# A nanobody against sigma-70, one side chain at a time

The target was the bacterial RNA polymerase subunit sigma-70: MSKPRPLQLVKPAPLSDAPDPGSGAARSLLVKAAQRGDVRAFAELVDAYYARCLRFAMHMLANRGDAEEAVQDTFVRVYRALPGYEERESFEPWLFRILANRCRSAGARERRRSEFVEFGEVPERVTGHRHDETFAWREEISRALLALPAEQREAFLMRHVEDLTYDDMAIATGAGISALKMRVKRACDALKIRLTEDRGARRD

The starting nanobody had this sequence: QLQLVESGGGLVQAGGSMRLSCAASRNIWDYVLGWHRQAPGKQRELVAKILDDRTGYADSVKGRFTISRDNTKNTVYLQMNSLKVEDTAVYYCAAIEFFLLEFYWGQGTQVTVSS

The two are predicted to dock like this:
């Protein structure tokens, strides 16, 4: 039998949602092969999900570097947990459970750092390209998302951006379906307000 | 995929009024729509935005500019009154698809306010 190969976590992929066209139908076979230690099967799972995980993390966090780190940490944890994973449920909601937890941990660190950034220090969002024609619009979305409680932000992204069903979200979060529907509704209502708020209100 | 085309810009004297239009290539029901502007040598800044019946404005234009939309014509408008020389900029129509969080920009239209 071939010897286990060292984990090669991932070359950072471009932000893309072009997974292998046939991998969805063969996903269960890849998961089972990766559970048995097939490093190439695991690398294929990473390639299939990396762009979606990064998109989710980019929306959960203010900084791309933090999002990339959270995704890399996610796949290290997936690799270590995969032998004990029971392939009866969708791999996808299990993966998103791990990812959401890493994003919450990273988000707590970002909030602490943001609260203590002094004048003249470069917040990680400032490195986000002032020549990018989408920069101002991206800032509006990021601000609105970050103003939501983490549970509401995550529920909105899982349901609408990542197109998980409420059943999948229950697996990913451990919350009941009624609670998840309420989180999504509250997130939508809050985002509508946040994305239309005036900027620069006066202080009296 | 959404395409946005601005029109209505040009030259206007200070104190005057102008109306910008932005035609969308498909229905705009689930979009946050807005106007941004970029003055020479400055960064692009938000001017006004609209989602459903909610609107938001930059402080520098509040009370002078009004954003509105006509969903049946897939068009968003910016009525600009009491124009100042400082309003001189390229004005861009912009959209966010609300549920997918994807961005779209128009090509821009020049507004020049002369004193």
């Amino acid at each position: 039998m071939s010897k286990p190969r060292p984990l090669q976590l991932v070359k950072p992929a471009p932000l893309s949602d072009a997974p292998d066209p046939g991998s969805g139908a063969a996903r269960s076979l890849l998961v089972k092969a990766a559970q048995r230690g097939d490093v190439r099967a695991f690398a294929e799972l990473v390639d299939a999900y990396y762009a979606r995980c990064l998109r989710f993390a980019m929306h959960m966090l203010a900084n791309r570097g933090d999002a990339e780190e959270a995704v890399q940490d996610t796949f290290v944890r997936v690799y270590r947990a995969l032998p004990g994973y029971e392939e009866r449920e969708s791999f996808e909601p299990w993966l998103f459970r791990i990812l959401a937890n890493r994003c919450r941990s990273a988000g707590a660190r970002e909030r602490r750092r943001s609260e203590f950034v002094e004048f003249g220090e470069v917040p990680e969002r400032v490195t986000g390209h002032r020549h990018d024609e989408t920069f101002a619009w991206r800032e509006e979305i990021s601000r609105a998302l970050l103003a939501l409680p983490a549970e509401q932000r995550e529920a909105f992204l899982m349901r609408h951006v990542e197109d998980l069903t409420y059943d999948d979200m229950a697996i990913a979060t451990g919350a009941g379906i009624s609670a998840l529907k309420m989180r999504v509704k509250r997130a939508c209502d809050a985002l509508k307000i946040r994305l239309t708020e005036d900027r620069g209100a006066r202080r009296d | 995929q959404l395409q946005l085309v601005e029109s209505g810009g040009g030259l206007v004297q200070a104190g005057g009024s102008m109306r910008l239009s932005c035609a969308a290539s498909r229905n705009i029901w689930d979009y946050v729509l807005g106007w941004h502007r970029q003055a020479p040598g400055k960064q692009r800044e938000l001017v006004a935005k609209i989602l459903d019946d909610r609107t938001g404005y930059a402080d520098s234009v509040k009370g002078r500019f009004t954003i509105s939309r006509d969903n049946t014509k897939n068009t968003v408008y910016l009525q600009m009154n009491s124009l100042k020389v400082e309003d001189t900029a390229v004005y861009y129509c912009a959209a966010i698809e609300f549920f997918l969080l994807e961005f779209y920009w128009g090509q821009g239209t020049q507004v020049t306010v002369s004193s």

The site was largely helical. The nanobody's CDR3 lay against a mostly hydrophobic surface that included target W137, I141, F156 and L195, while CDR2 and the nearby framework followed the target from K192 into the loop around D198. Residues are numbered sequentially along each chain, not by an antibody scheme.

All structures and binding effects described here were predicted by computation, and none was measured. Each step made one mutation in the parent sequence, meaning the best design up to that point.

## The CDR3 patch and its CDR2 border

Step 1 was L101M in CDR3, where the leucine sat among target H59, I141, F156 and V161. The mutation was predicted to destabilize the complex and was dropped. No reliable bound structure emerged, but a flexible methionine may have filled this hollow less well than a branched leucine.

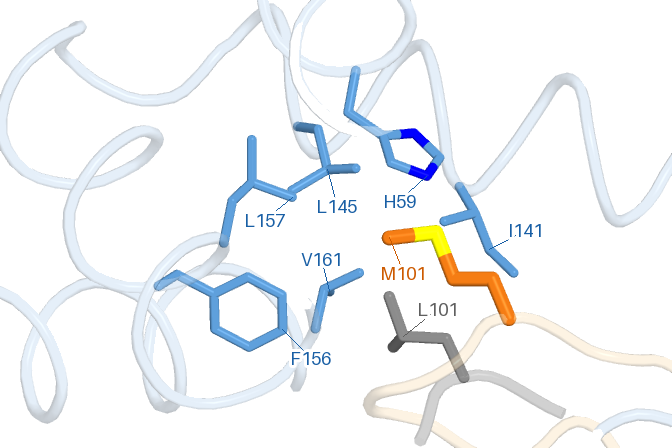
L101M beside target H59, I141, F156 and V161, with the old side chain in gray, the new one in orange and target residues in blue. In every panel, a dashed line is a polar contact in that particular model; the text goes by what most predictions agree on, which may be fewer bonds.

In step 2, D52F replaced a CDR2 aspartate that formed a salt bridge with target K192. The calculation strongly disfavored it, and D52 stayed. The variant's placement was uncertain. Losing the charge pair could have contributed, as could putting a bulky, nonpolar ring in a polar spot.

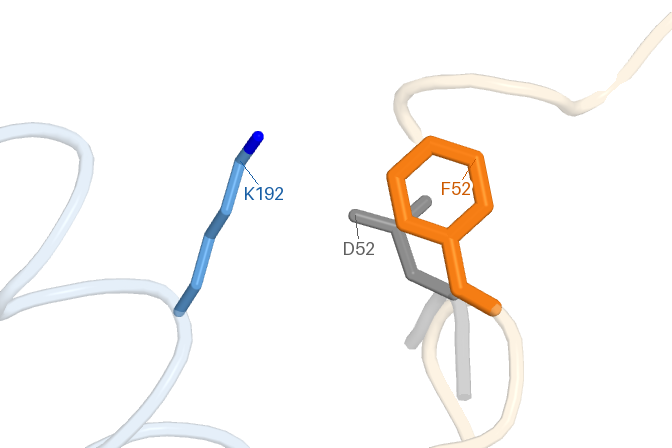
D52F near target K192, with the variant laid onto the parent's pose.

Step 3, F98W, enlarged a CDR3 ring nestled against target F156, C188, L191, K192 and L195. Predicted affinity was much lower, so the parent sequence stood. The model could not settle on a binding arrangement, perhaps because a pocket that suited phenylalanine had no room for tryptophan's second ring.

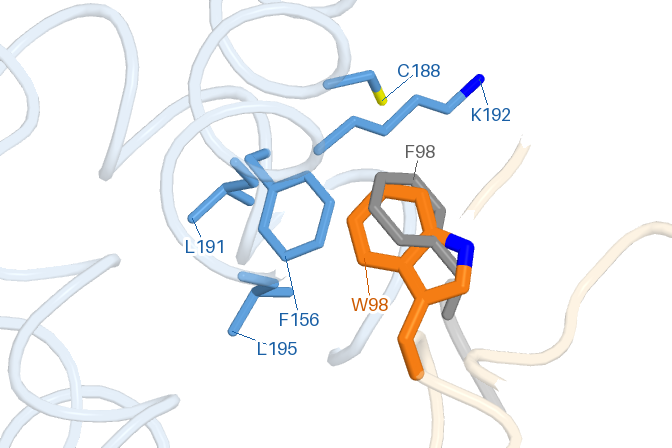
F98W among target F156, C188, L191, K192 and L195.

Binder I96 rested on target W137 and I141, and step 4 tested I96F there. This was a predicted loss and was not kept. The new contacts could not be read with any certainty, though a long, rigid ring plausibly fitted this space less well than isoleucine.

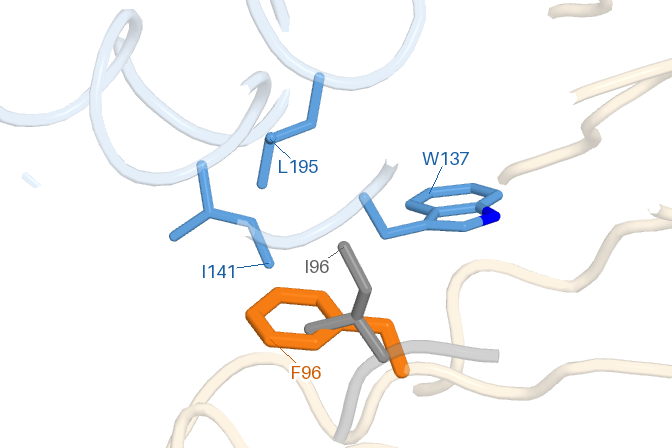
I96F with target W137, I141 and L195.

Step 5 made the opposite exchange, F103I, at a CDR3 position touching target W137, R138 and I141. It was predicted to stabilize the complex and entered the parent sequence. Isoleucine met the same target residues, so the gain may have come from a compact side chain sitting more comfortably against the helix.

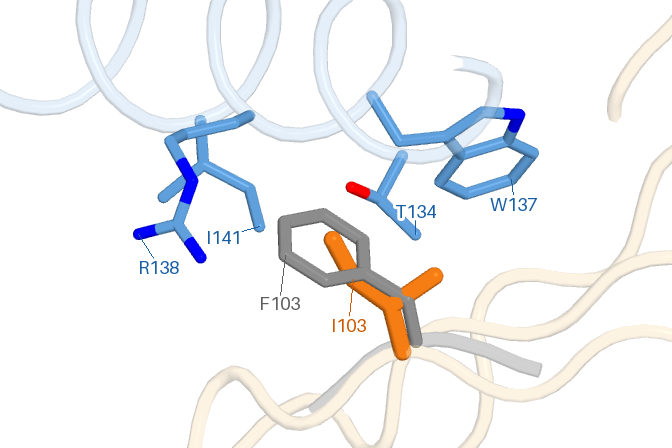
F103I alongside target T134, W137, R138 and I141.

Back in CDR2, step 6 applied R54N to an arginine lying across target I193 and T196. Predicted affinity was lower, and the arginine remained. Asparagine still reached T196 but lost I193, which suggests that arginine's long side chain was useful as a packing surface.

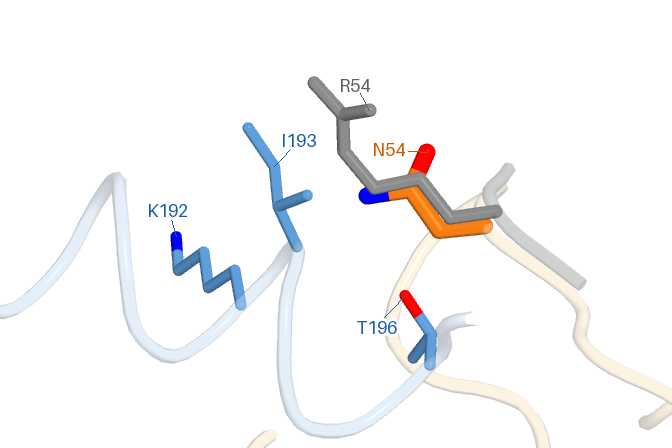
R54N near target K192, I193 and T196.

## Around target W137 and H160

Step 7 was A95L, at a CDR3 alanine that only grazed target W137. The result was a large predicted loss, and the mutation was discarded. There was no dependable model of the complex. With so little target contact at this position, leucine may instead have crowded the nanobody's own structure at the base of the loop.

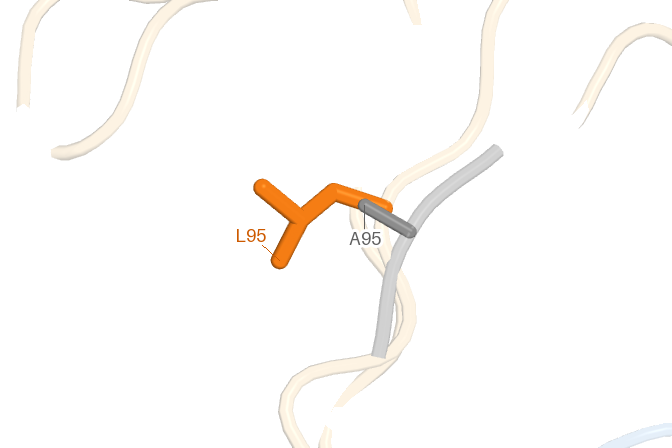
A95L, with no target residue close enough to be drawn.

In step 8, F99Y added a hydroxyl to a CDR3 ring that contacted target H160 and C188. The calculation favored it, and Y99 joined I103 in the parent sequence. Tyrosine stayed against H160 but no longer packed against C188. Elsewhere, binder D52 lost its salt bridge to target K192, and binder W105 lost contact with target E133.

These changes do not explain the gain, although a more polar ring might suit a histidine neighbor. They do suggest that the salt bridge was dispensable, and that D52F had suffered from more than its removal.

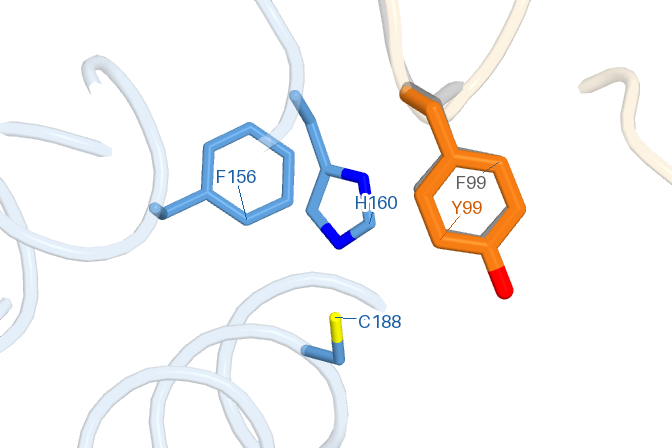
F99Y with target F156, H160 and C188.

Step 9, Y99L, exchanged that tyrosine on target H160 for an aliphatic side chain. Predicted affinity fell sharply, so tyrosine was retained. The variant could not be placed reliably. Taken together, the three residues tried here point to a preference for a flat aromatic face against the histidine.

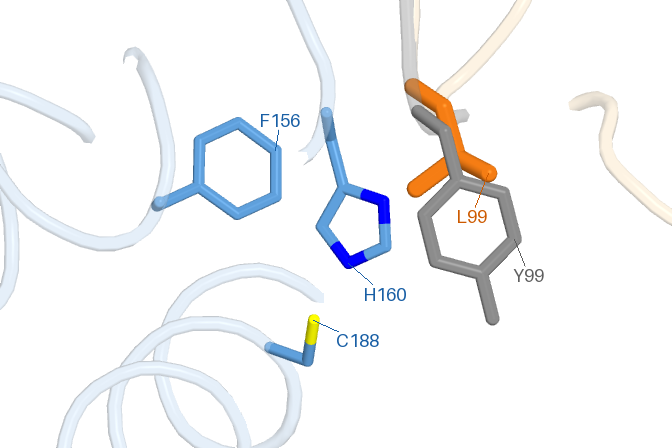
Y99L beside target F156, H160 and C188.

Step 10 moved to CDR1 with L33V, shortening a leucine that made only marginal contact with target W137. It was strongly disfavored by the calculation and left behind. No trustworthy pose was available to show why, but the leucine may have supported the nanobody's loops in a way that valine could not.

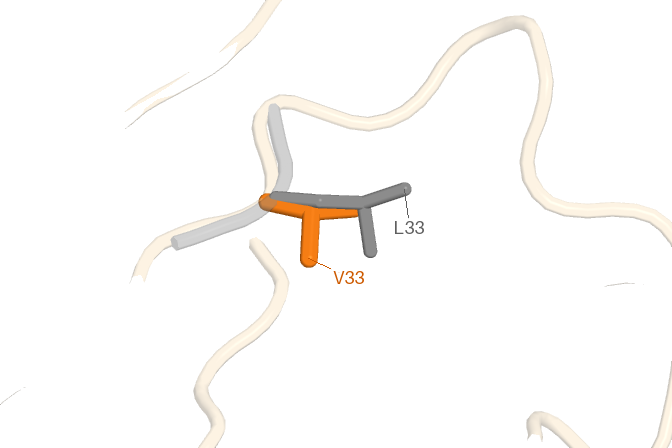
L33V laid onto the parent's pose, with no target residue near enough to show.

## The rim of the interface

In CDR3, L100 brushed target H160 and V161, and step 11 introduced L100S. This brought a predicted gain, and the parent sequence now carried S100, Y99 and I103. Serine touched only V161, and lightly, while binder R54 regained a contact with target I193 that had lapsed along the way. A small polar residue probably suited a position where leucine had buried little of its greasy surface against the target.

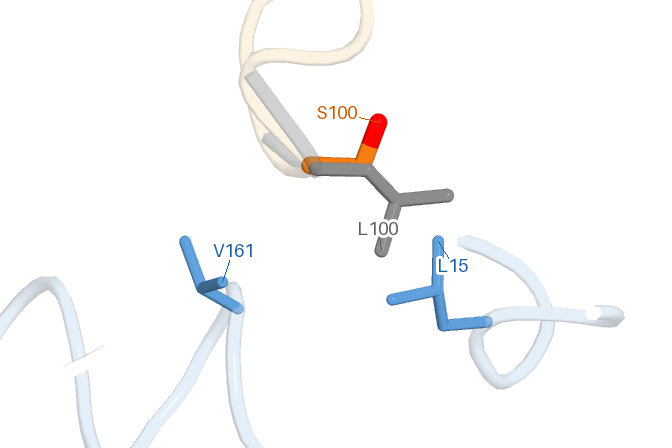
L100S near target L15 and V161, with the old binder laid onto the new pose.

Step 12 was W29Y, at a CDR1 position with no lasting contact to the target. Predicted affinity was essentially unchanged, and W29 stayed. Tyrosine found no steady partner either. Binder V32 picked up packing against target W137, without an evident net benefit.

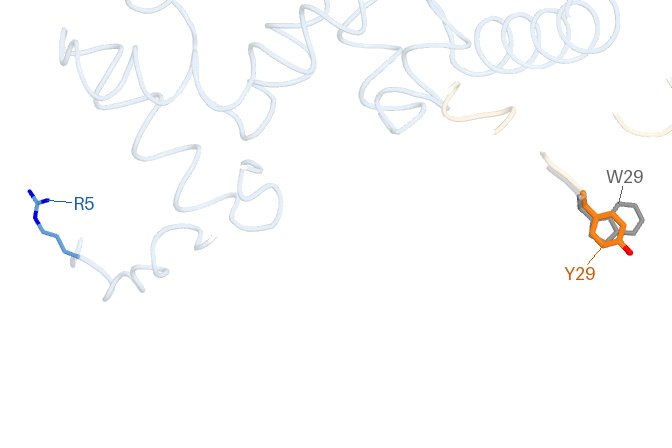
W29Y with target R5.

In step 13, E97N removed the charge from a CDR3 residue that also lacked a consistent target partner. The mutation was predicted to destabilize the complex and was set aside. Asparagine made no stable contact of its own. Binder V32 gained contact with target W137, but the backbone hydrogen bond between binder G56 and target T196 disappeared. The glutamate may have helped indirectly, by influencing the shape of the loop and how the nanobody sat.

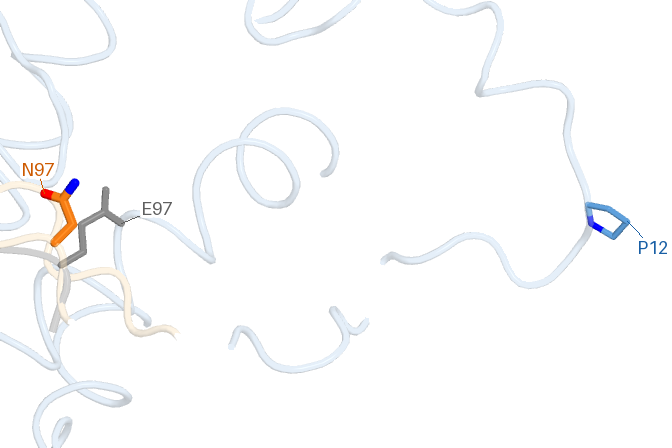
E97N with target P12.

Step 14, Y57K, changed a CDR2 residue whose backbone formed hydrogen bonds to target D198 and to the backbone of target R199. The calculation showed no clear preference, so the parent sequence was kept. Lysine preserved both bonds, as might be expected for interactions made by the main chain.

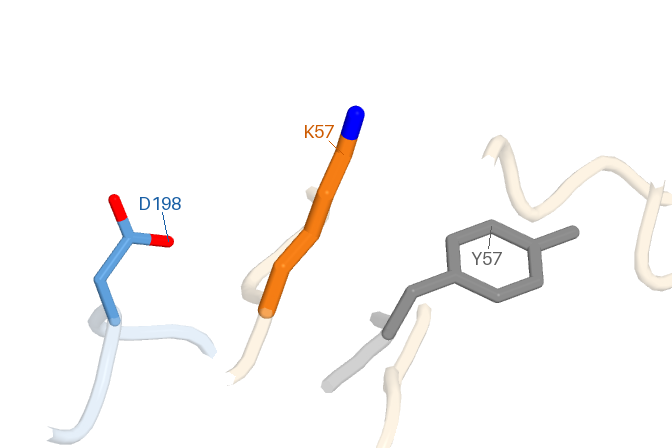
Y57K next to target D198.

Step 15 tested E102Q on a CDR3 glutamate that just reached target R55. The predicted effect was neutral, and it was not adopted. Glutamine had no persistent target contact. Opposite charges can look like an important pair, but this one apparently contributed little.

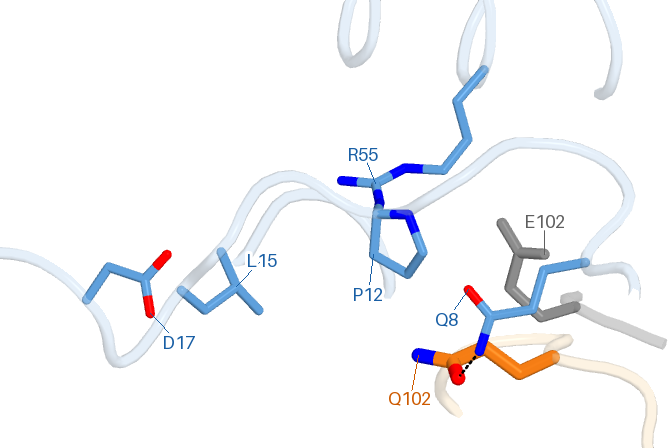
E102Q with target Q8, P12, L15, D17 and R55.

## The base and outer edge of CDR3

At the base of CDR3, A94 sat against target W137, and step 16 enlarged it with A94I. The calculation disfavored the mutation, and alanine remained. Isoleucine still contacted W137, but the nanobody shifted on the target. Binder H36 and W105 gained hydrogen bonds to target W137 and T134, respectively, while binder L46 came away from W137 and binder G56 lost its backbone bond to target T196. The extra bulk seems to have displaced the nanobody at a cost that the new bonds did not repay.

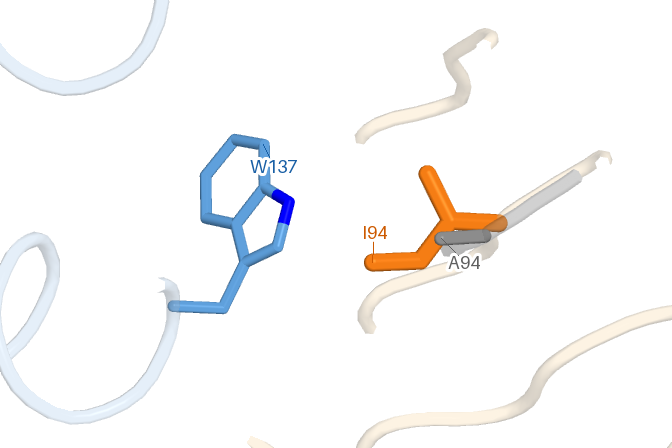
A94I against target W137.

Step 17, S100T, added a methyl group to the serine that skimmed target V161. Predicted affinity held about level, and S100 stayed. Threonine made the same glancing contact, consistent with either small polar residue serving here.

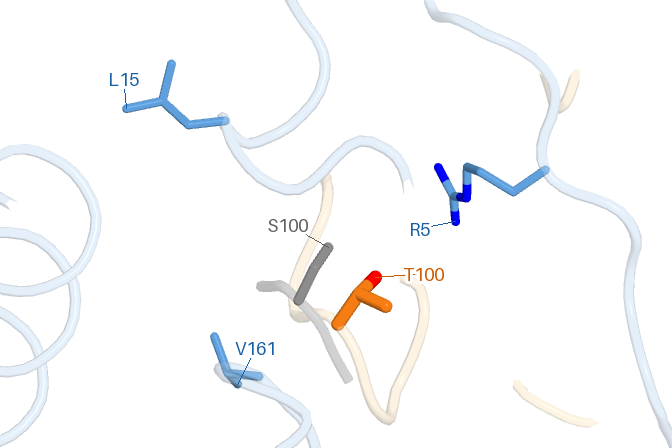
S100T near target R5, L15 and V161.

Step 18 was E102M, again at the glutamate on the fringe of target R55. It gave neither a clear predicted gain nor a loss, leaving the parent sequence as it was. Like glutamine, methionine held no steady contact, so this position appeared tolerant of charged, polar and nonpolar side chains.

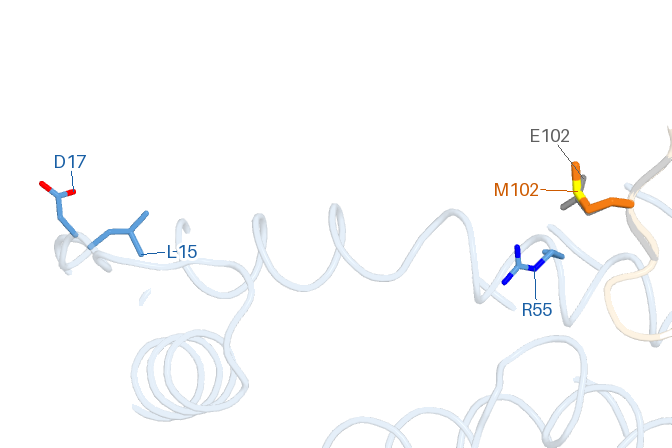
E102M with target L15, D17 and R55.

## The whole interface

The best design combined F99Y, L100S and F103I. The calculation strongly favored it over the starting nanobody, and its interface was modelled with confidence.

Its sequence was: QLQLVESGGGLVQAGGSMRLSCAASRNIWDYVLGWHRQAPGKQRELVAKILDDRTGYADSVKGRFTISRDNTKNTVYLQMNSLKVEDTAVYYCAAIEFYSLEIYWGQGTQVTVSS

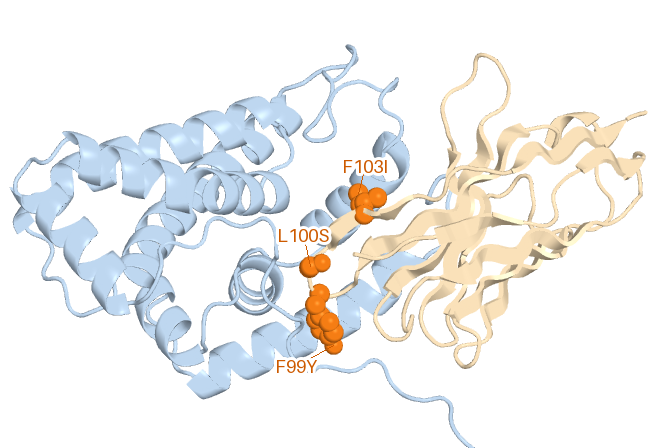
The final complex, with the target in pale blue, the binder in pale orange and the side chains that differ from the start as orange spheres.

Against this target, the predictions favored a closely fitted hydrophobic CDR3. Binder A94, I96 and I103 gathered around target W137, with both isoleucines also meeting I141. Binder F98 occupied the pocket lined by target F156, C188, L191, K192 and L195, and binder L101 lay among target H59, I141, F156 and V161. Beside this core, the preference was for an aromatic residue at binder position 99, with tyrosine the best of those tried against target H160, and for a small polar serine or threonine at 100.

CDR2 and the framework supplied a second, more polar anchor in the models. Binder G56, Y57 and D59 formed backbone hydrogen bonds along target T196 to R199, and the long R54 side chain of the binder covered target I193 and T196. Binder K49 and K62 made salt bridges to target E140 and D198, respectively, although neither lysine was varied. Binder positions 29, 57 and 102 tolerated the replacements tested.

The predictions argued against extra bulk at binder positions 94, 95, 96 and 98, methionine at 101 and phenylalanine at 52. They also disfavored shortening binder R54, L33 or E97, even though the last two had little or no direct contact with the target.